# Fitting a nanobody to a DUF559 domain

How can one small surface complement both positive charge and exposed hydrocarbon? Our target, a DUF559 domain-containing protein from Alphaproteobacteria, poses this problem by setting arginine and lysine beside phenylalanine and isoleucine. Every structure and outcome here is computed, and none is measured.

The target sequence: MGDWLKQRAKEMRHEPVLYERRLWKLLRDRRLGGLKFRRQFTIGRYIVDFICFRHRLIVEADGPQHEDRAQDAARDKWLTEQGFRVLRFPNQQIENRRDEVIATILAAAEAKVTRD

The starting nanobody: DVQLVESGGGLVQPGGSLRLSCAASGRPVSSIAMGWFRQAPGKAREFVVAILRNGVTIDAVSLEGRFTISRDNAKNTVYLQINSLRPEDTAVYYCASNVEGDFFPVDEASEYDYWGQGTLVTVSS

The predicted pose of the binder on its target:
């Protein structure tokens, strides 16, 4: 009983880190289309996983948290109102369909290029 | 051209608070992005916080939310509120502006067009 619960708590603490790390491997060092992403910034009152400032693009792993999707929707709405595009990817997509994740991010970056 | 003048630095005790000011001229602070950087002796200049034209603030999580940027459009001034001061916050604090837009690497000093002379904050140990 105690060992099982201790192991389960450890696994739950590492799950968001795993998928964030997998996304970061795709994004770091300008690997994805030359886009520069930063980790762990606060925008207004919200901490975001990855942000590319030049394209107003936020990318996040959508882990199964105890928080419901209504809170995520309100946060994403506010970030969108401030000019950021939020791309949230389910853990299964990050793990199993990386080409889709890559294509979605690149398409979003192209759609936001309206600078003079 | 934009001119920036920082003030409000000084000697403070650990755990205290301090508000720095950055008076701007040449452009309204509501029309530009403003940022605060700091440089401790022997270290590289470090990003602290920025405020975009639309008022959105951006900071690094590593600073634990102890640094808050705000602006007063009527006085054309930007502020840095520093709370829970620690000896490692001892540095020269610089105000900087990016006049072209909101969509630039806010954490990169090379992206800022105009700089103040800096104001020294010393936190006693």
């Amino acid at each position: 009983m105690g060992d099982w619960l201790k192991q389960r708590a450890k696994e739950m603490r590492h799950e968001p880190v795993l998928y964030e790390r997998r996304l970061w491997k795709l994004l770091r060092d300008r690997r994805l289309g030359g886009l520069k992403f930063r980790r762990q910034f606060t925008i207004g009152r919200y901490i975001v996983d990855f942000i590319c400032f030049r394209h107003r693009l936020i990318v996040e792993a959508d882990g199964p948290q105890h928080e419901d999707r209504a809170q995520d929707a309100a946060r994403d709405k506010w970030l969108t109102e401030q000019g950021f595009r939020v791309l949230r990817f389910p853990n299964q997509q990050i793990e199993n369909r990386r080409d889709e994740v890559i294509a979605t991010i690149l398409a979003a970056a192209e759609a936001k290029v309206t600078r003079d | 051209d934009v001119q920036l003048v920082e003030s409000g630095g000084g000697l403070v005790q650990p755990g205290g608070s301090l508000r720095l000011s950055c008076a701007a001229s040449g452009r309204p602070v509501s029309s530009i992005a403003m940022g605060w950087f700091r440089q401790a002796p022997g270290k590289a200049r470090e990003f602290v916080v920025a405020i975009l034209r639309n008022g959105v603030t951006i900071d690094a999580v590593s600073l634990e939310g102890r640094f808050t940027i705000s602006r007063d459009n009527a006085k054309n001034t930007v502020y840095l509120q520093i709370n829970s001061l620690r000896p490692e916050d001892t540095a020269v604090y610089y105000c900087a502006s990016n006049v072209e837009g909101d969509f630039f690497p806010v954490d990169e000093a090379s992206e800022y067009d105009y700089w103040g002379q800096g104001t020294l904050v010393t936190v006693s140990s």

Numbering runs sequentially along each chain, without an antibody scheme. Initially, the binder's CDR2 and adjoining framework form backbone hydrogen bonds with target Gln40, Thr42 and Gly44, while CDR3 meets target Lys36, Arg38, Phe41, Phe53, Arg54 and Arg56. Each round mutates the baseline, the best design so far, and is judged against it.

## CDR3 and its surroundings

What happens with serine in place of Ala33, in CDR1, and aspartate in place of Pro105, in CDR3? The pair is computed to be strongly favorable and becomes the baseline. Position 33 makes no lasting target contact before or after. Proline rests against target Arg54, whereas aspartate lies against both Arg38 and Arg54 and forms salt bridges with them. Binder Asp102 also gains a backbone hydrogen bond to target Arg56, and binder Asp107 reaches target Phe53. Charge pairing is the likely explanation, although neither mutation is tested alone.

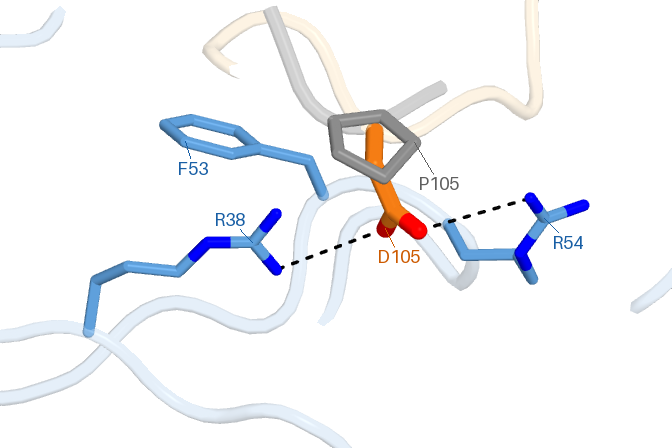
Aspartate in place of binder Pro105 near target Arg38, Phe53 and Arg54, with the old side chain gray, the new one orange and target residues blue. Each close-up shows one of several predicted models, with close polar atoms joined by dashes; the text goes by what most predictions agree on, which may be fewer bonds.

How does CDR3 take threonine in place of Phe104 and arginine in place of Glu108? By the score, this variant is far inferior, and no reliable binding arrangement emerges. Phe104 only grazes target Phe53 and Arg54, but Glu108 forms a salt bridge with target Lys36. Reversing that charge plausibly brings repulsion, though threonine may contribute.

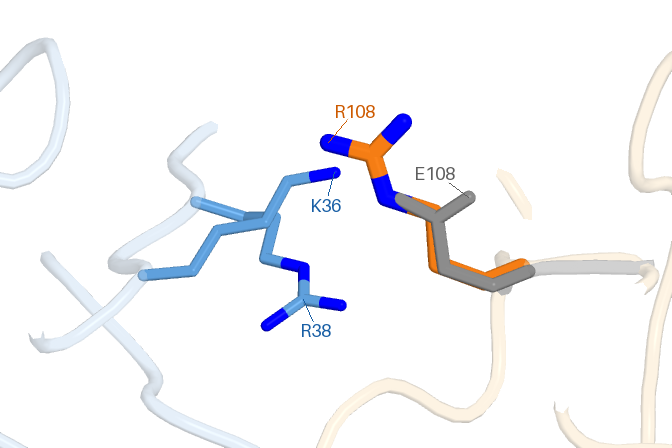
Arginine in place of binder Glu108 near target Lys36 and Arg38, with the variant laid onto the earlier pose.

What about serine in place of Asp102 and asparagine in place of Asp107? This round is computed to be very unfavorable, leaving the binder's placement uncertain. In the baseline, Asp102 makes its backbone hydrogen bond to target Arg56, while Asp107 pairs with target Arg38 and touches Phe41 and Phe53. Removing two negative charges may matter on so basic a surface, but we cannot separate their effects.

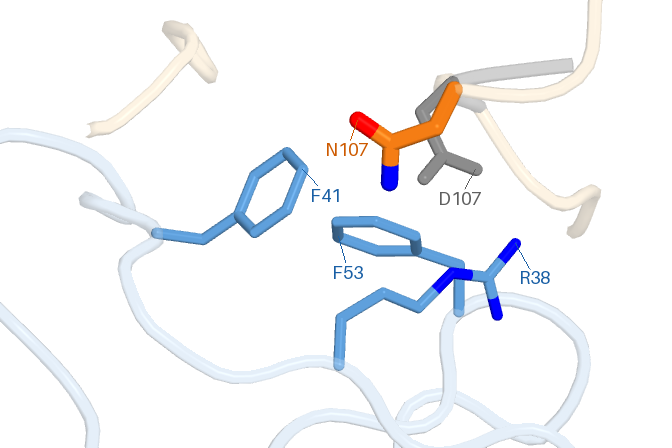
Asparagine in place of binder Asp107 near target Arg38, Phe41 and Phe53, overlaid on the earlier pose.

Suppose we put leucine in place of Asp59, in CDR2, and isoleucine in place of Phe104? The score is essentially unchanged, and the baseline stays. Leucine keeps the backbone hydrogen bond to target Thr42, a bond that needs no particular side chain. Isoleucine, like phenylalanine, only skims target Phe53 and Arg54.

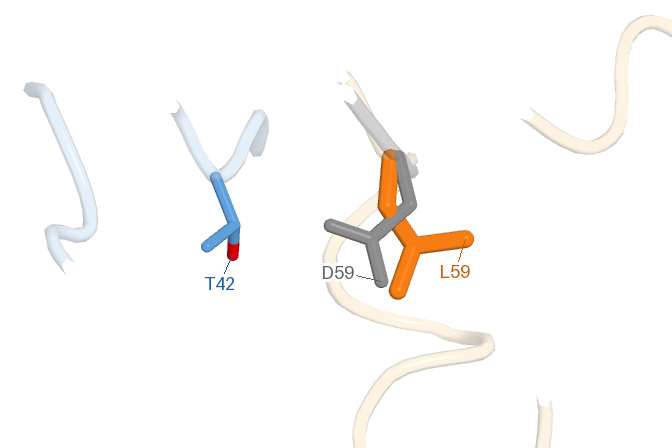
Leucine in place of binder Asp59 beside target Thr42.

What follows from leucine in place of Val106 and glutamate in place of Asp107? The result is far inferior by the score, with no dependable model of the complex. Val106 sits against target Phe53, and Asp107 lies by target Arg38, Phe41 and Phe53. Both mutations keep the chemical class but add a carbon, so fit may be the difficulty at either position.

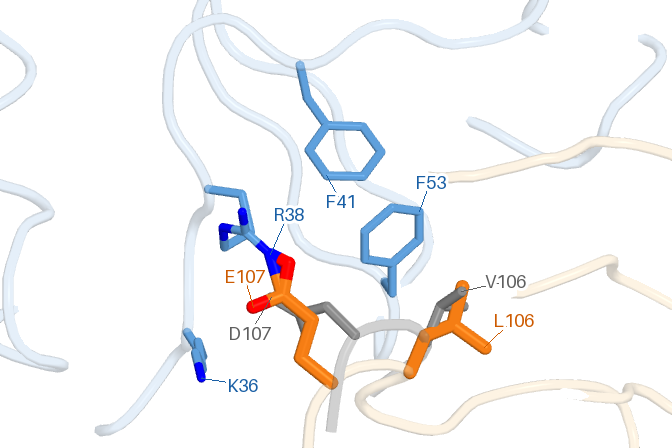
Leucine in place of binder Val106 and glutamate in place of Asp107, near target Lys36, Arg38, Phe41 and Phe53.

How does the loop respond to tryptophan in place of Asp105 and glutamine in place of Glu108? The combination is computed to be highly unfavorable, and the binder finds no convincing position. These acids supply salt bridges to target Arg38 and Arg54, and to Lys36, respectively. Neutral replacements cannot do so, and tryptophan's bulk may add crowding.

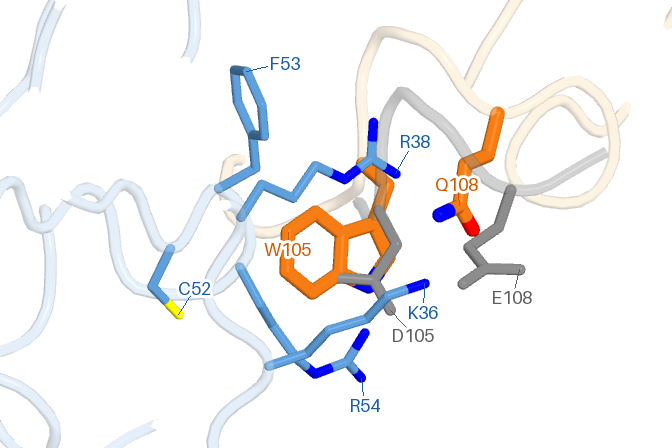
Tryptophan in place of binder Asp105 and glutamine in place of Glu108, near target Lys36, Arg38, Phe53 and Arg54.

And serine in place of Phe103, with proline in place of Asp107? By the score the pair is markedly inferior, and its docking is unresolved. Phe103 leans on target Arg54 and Arg56, which a small serine could hardly cover. Proline removes the charge that pairs with target Arg38 and restricts the backbone, possibly reshaping the loop.

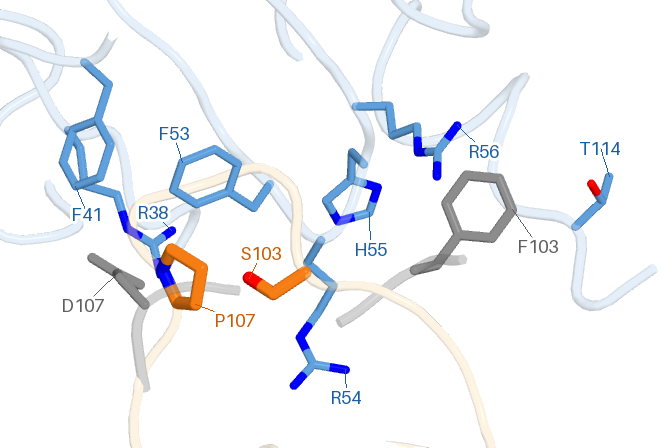
Serine in place of binder Phe103 and proline in place of Asp107, laid onto the earlier pose near target Arg38, Phe41, Phe53, Arg54 and Arg56.

## The CDR2 edge

What does aspartate in place of binder Asn54 do? This single mutation is computed to be strongly unfavorable. Asparagine hydrogen-bonds to the backbone of target Gln82, whereas aspartate forms a salt bridge with target Arg56. Meanwhile binder Phe47 loses target Phe41, binder Val56 loses target Trp78, and binder Thr57 loses its backbone bond to target Gly44. Aspartate lacks asparagine's amide donor, and the new pairing seems to shift the binder at the expense of several contacts.

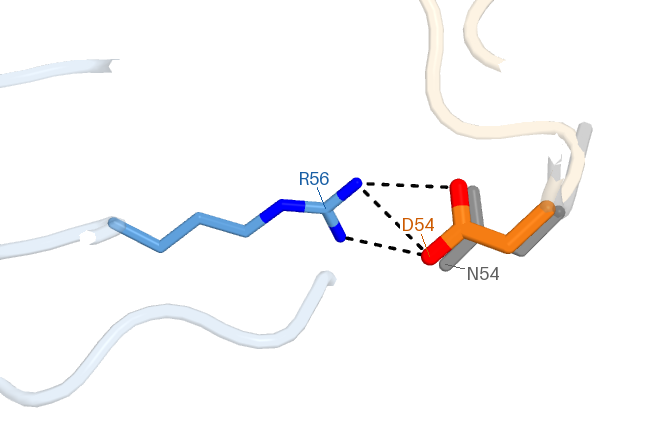
Aspartate in place of binder Asn54 near target Arg56, with the old binder laid onto the new pose.

## Around the target's arginines and phenylalanines

Back in CDR3, what comes of arginine in place of Glu100 and asparagine in place of Phe103? The pair is superior by the score and becomes the baseline. Neither residue at 100 holds a steady target contact, and Asn103 only brushes target Arg54 and Arg56, where phenylalanine rested. These contacts do not explain the gain, and either mutation could be responsible.

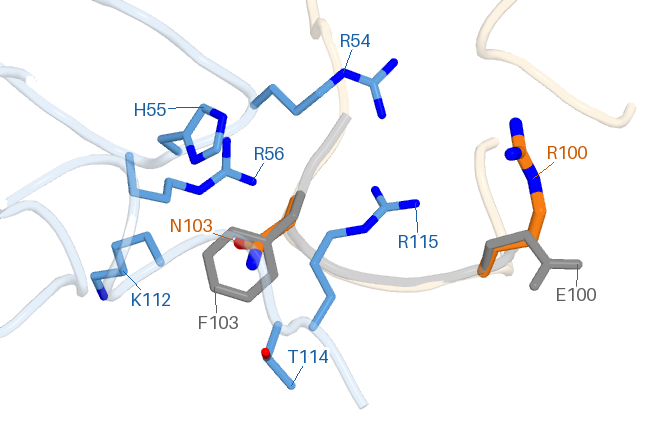
Arginine in place of binder Glu100 and asparagine in place of Phe103, with target Arg54, His55, Arg56, Lys112, Thr114 and Arg115.

What is the effect of alanine in place of Glu111, also in CDR3? It is computed to be about neutral, so glutamate stays. The salt bridge to target Arg54 disappears, and binder Asp105 no longer lies against target Arg38. This bridge appears dispensable, perhaps because Asp105 supplies negative charge nearby.

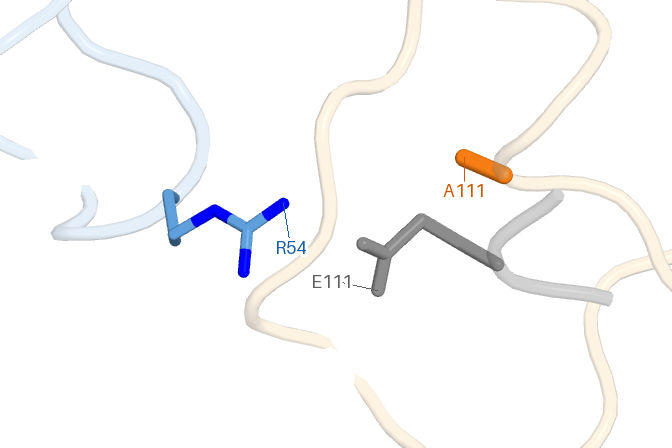
Alanine in place of binder Glu111 near target Arg54.

How do threonine in place of Ile58, in CDR2, and lysine in place of Glu108 fare? They are far inferior by the score, and no trustworthy complex is predicted. Ile58 nestles among target Phe41, Ile43 and Phe53, a greasy patch that should suit a smaller, polar threonine less well. Lysine reverses the charge facing target Lys36. Either could account for the loss.

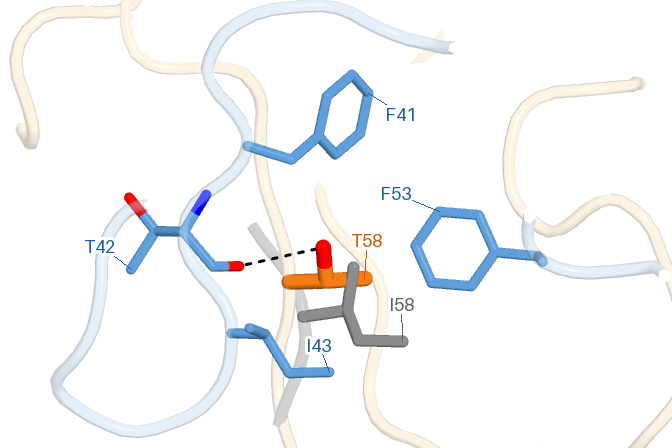
Threonine in place of binder Ile58 beside target Phe41, Thr42, Ile43 and Phe53.

What about tyrosine in place of Asp102? Alone, it is computed to be very unfavorable. Aspartate makes only marginal contact with target Arg56 in this baseline. Tyrosine forms a backbone hydrogen bond to that residue, but binder Asp107 loses target Phe53. Lost charge or added bulk may outweigh the bond.

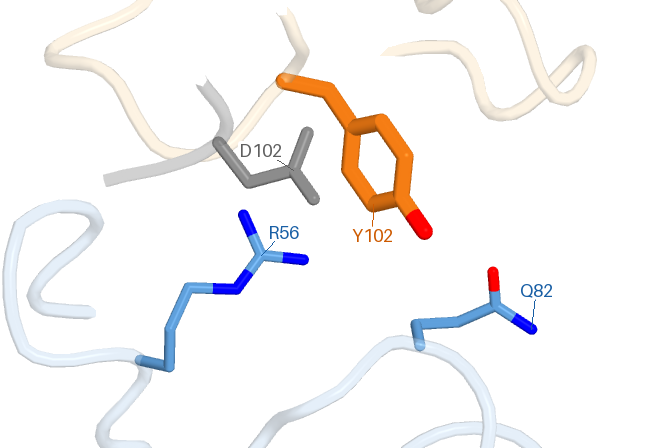
Tyrosine in place of binder Asp102 near target Arg56 and Gln82.

What happens with isoleucine in place of Asp107? The mutation is computed to be favorable and joins the baseline. Isoleucine gives up the salt bridge but lies against target Arg38, Phe41 and Phe53. Binder Ala60 gains contact with target Phe41 as Ile58 loses it, and Asp105 stops resting against the two arginines. A branched hydrocarbon probably suits the aromatic rings better than a carboxylate does. Lost charge at 107 is therefore unlikely to explain, by itself, the asparagine and proline rounds.

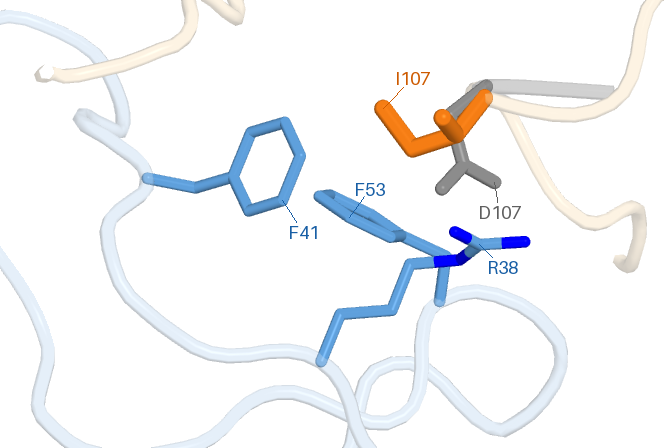
Isoleucine in place of binder Asp107 among target Arg38, Phe41 and Phe53.

And glutamate in place of Asp102? The score hardly moves, and aspartate is retained. Both make a backbone hydrogen bond to target Arg56. Together with the serine and tyrosine rounds, this suggests that charge matters more here than exact length.

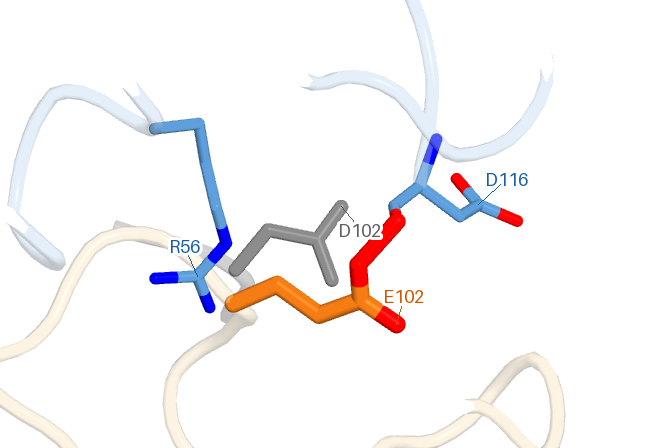
Glutamate in place of binder Asp102 near target Arg56 and Asp116.

What results from tyrosine in place of Asn103 and aspartate in place of Ile107? The pair is inferior by the score and is set aside. Asparagine scarcely meets target Arg54, Lys112 and Asp116, while tyrosine spreads over Arg54, His55, Arg56 and Arg115. Asp107 restores its bridge to target Arg38. Binder Ile58 regains target Phe41, and binder Asp105 again rests on Arg38 and bridges to Arg54. The extra contacts bring no advantage, plausibly because the isoleucine gain is undone, though tyrosine's own effect is unknown.

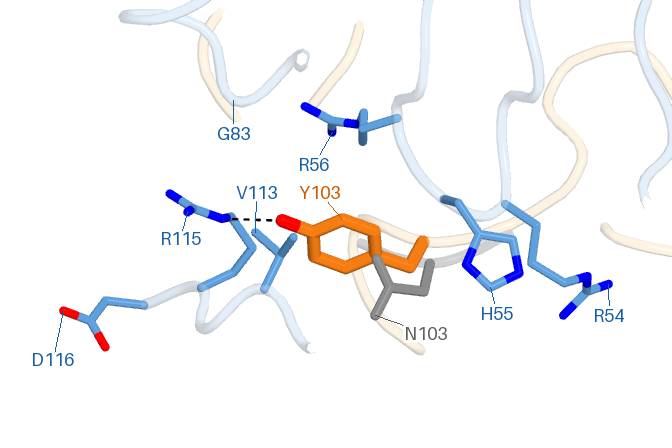
Tyrosine in place of binder Asn103 near target Arg54, His55, Arg56 and Arg115.

## The interface as a whole

The best design carries Ser33, Arg100, Asn103, Asp105 and Ile107. It is far superior to the start by the score, and its interface is predicted with confidence.

Its sequence: DVQLVESGGGLVQPGGSLRLSCAASGRPVSSISMGWFRQAPGKAREFVVAILRNGVTIDAVSLEGRFTISRDNAKNTVYLQINSLRPEDTAVYYCASNVRGDNFDVIEASEYDYWGQGTLVTVSS

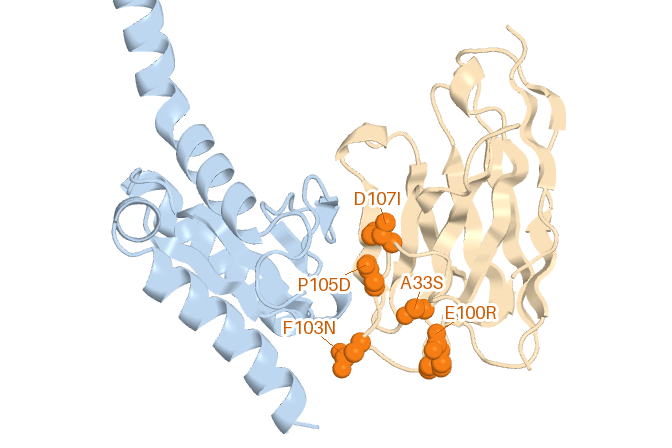
The final complex, with the target pale blue, the binder pale orange and side chains that differ from the start as orange spheres.

So what does this target want? The predictions favor a hydrophobic center, with binder Phe47, Ile58, Ala60, Val61, Val106 and Ile107 covering target Phe41, Ile43, Ile47 and Phe53. Beside it, the backbones of binder residues 57, 59 and 61 pair with target Gly44, Thr42 and Gln40. Binder Asn54 offers a neutral amide to the backbone of target Gln82, and binder Val56 meets target Trp78.

Around that center, they favor acids at binder position 102, near target Arg56, and at 105 and 108, both paired with target Arg38 in this design. The side chains at 59, 104 and 111 look more forgiving, and 103 needs no aromatic ring.

The predictions argue against aspartate at binder position 54 and tyrosine at 102. Evidence from paired mutations also cautions against removing the acids at 105 or 108, making 58 polar, or lengthening both 106 and 107. An added salt bridge is no guarantee of better predicted binding, and at 107 the models prefer isoleucine to the aspartate that makes one.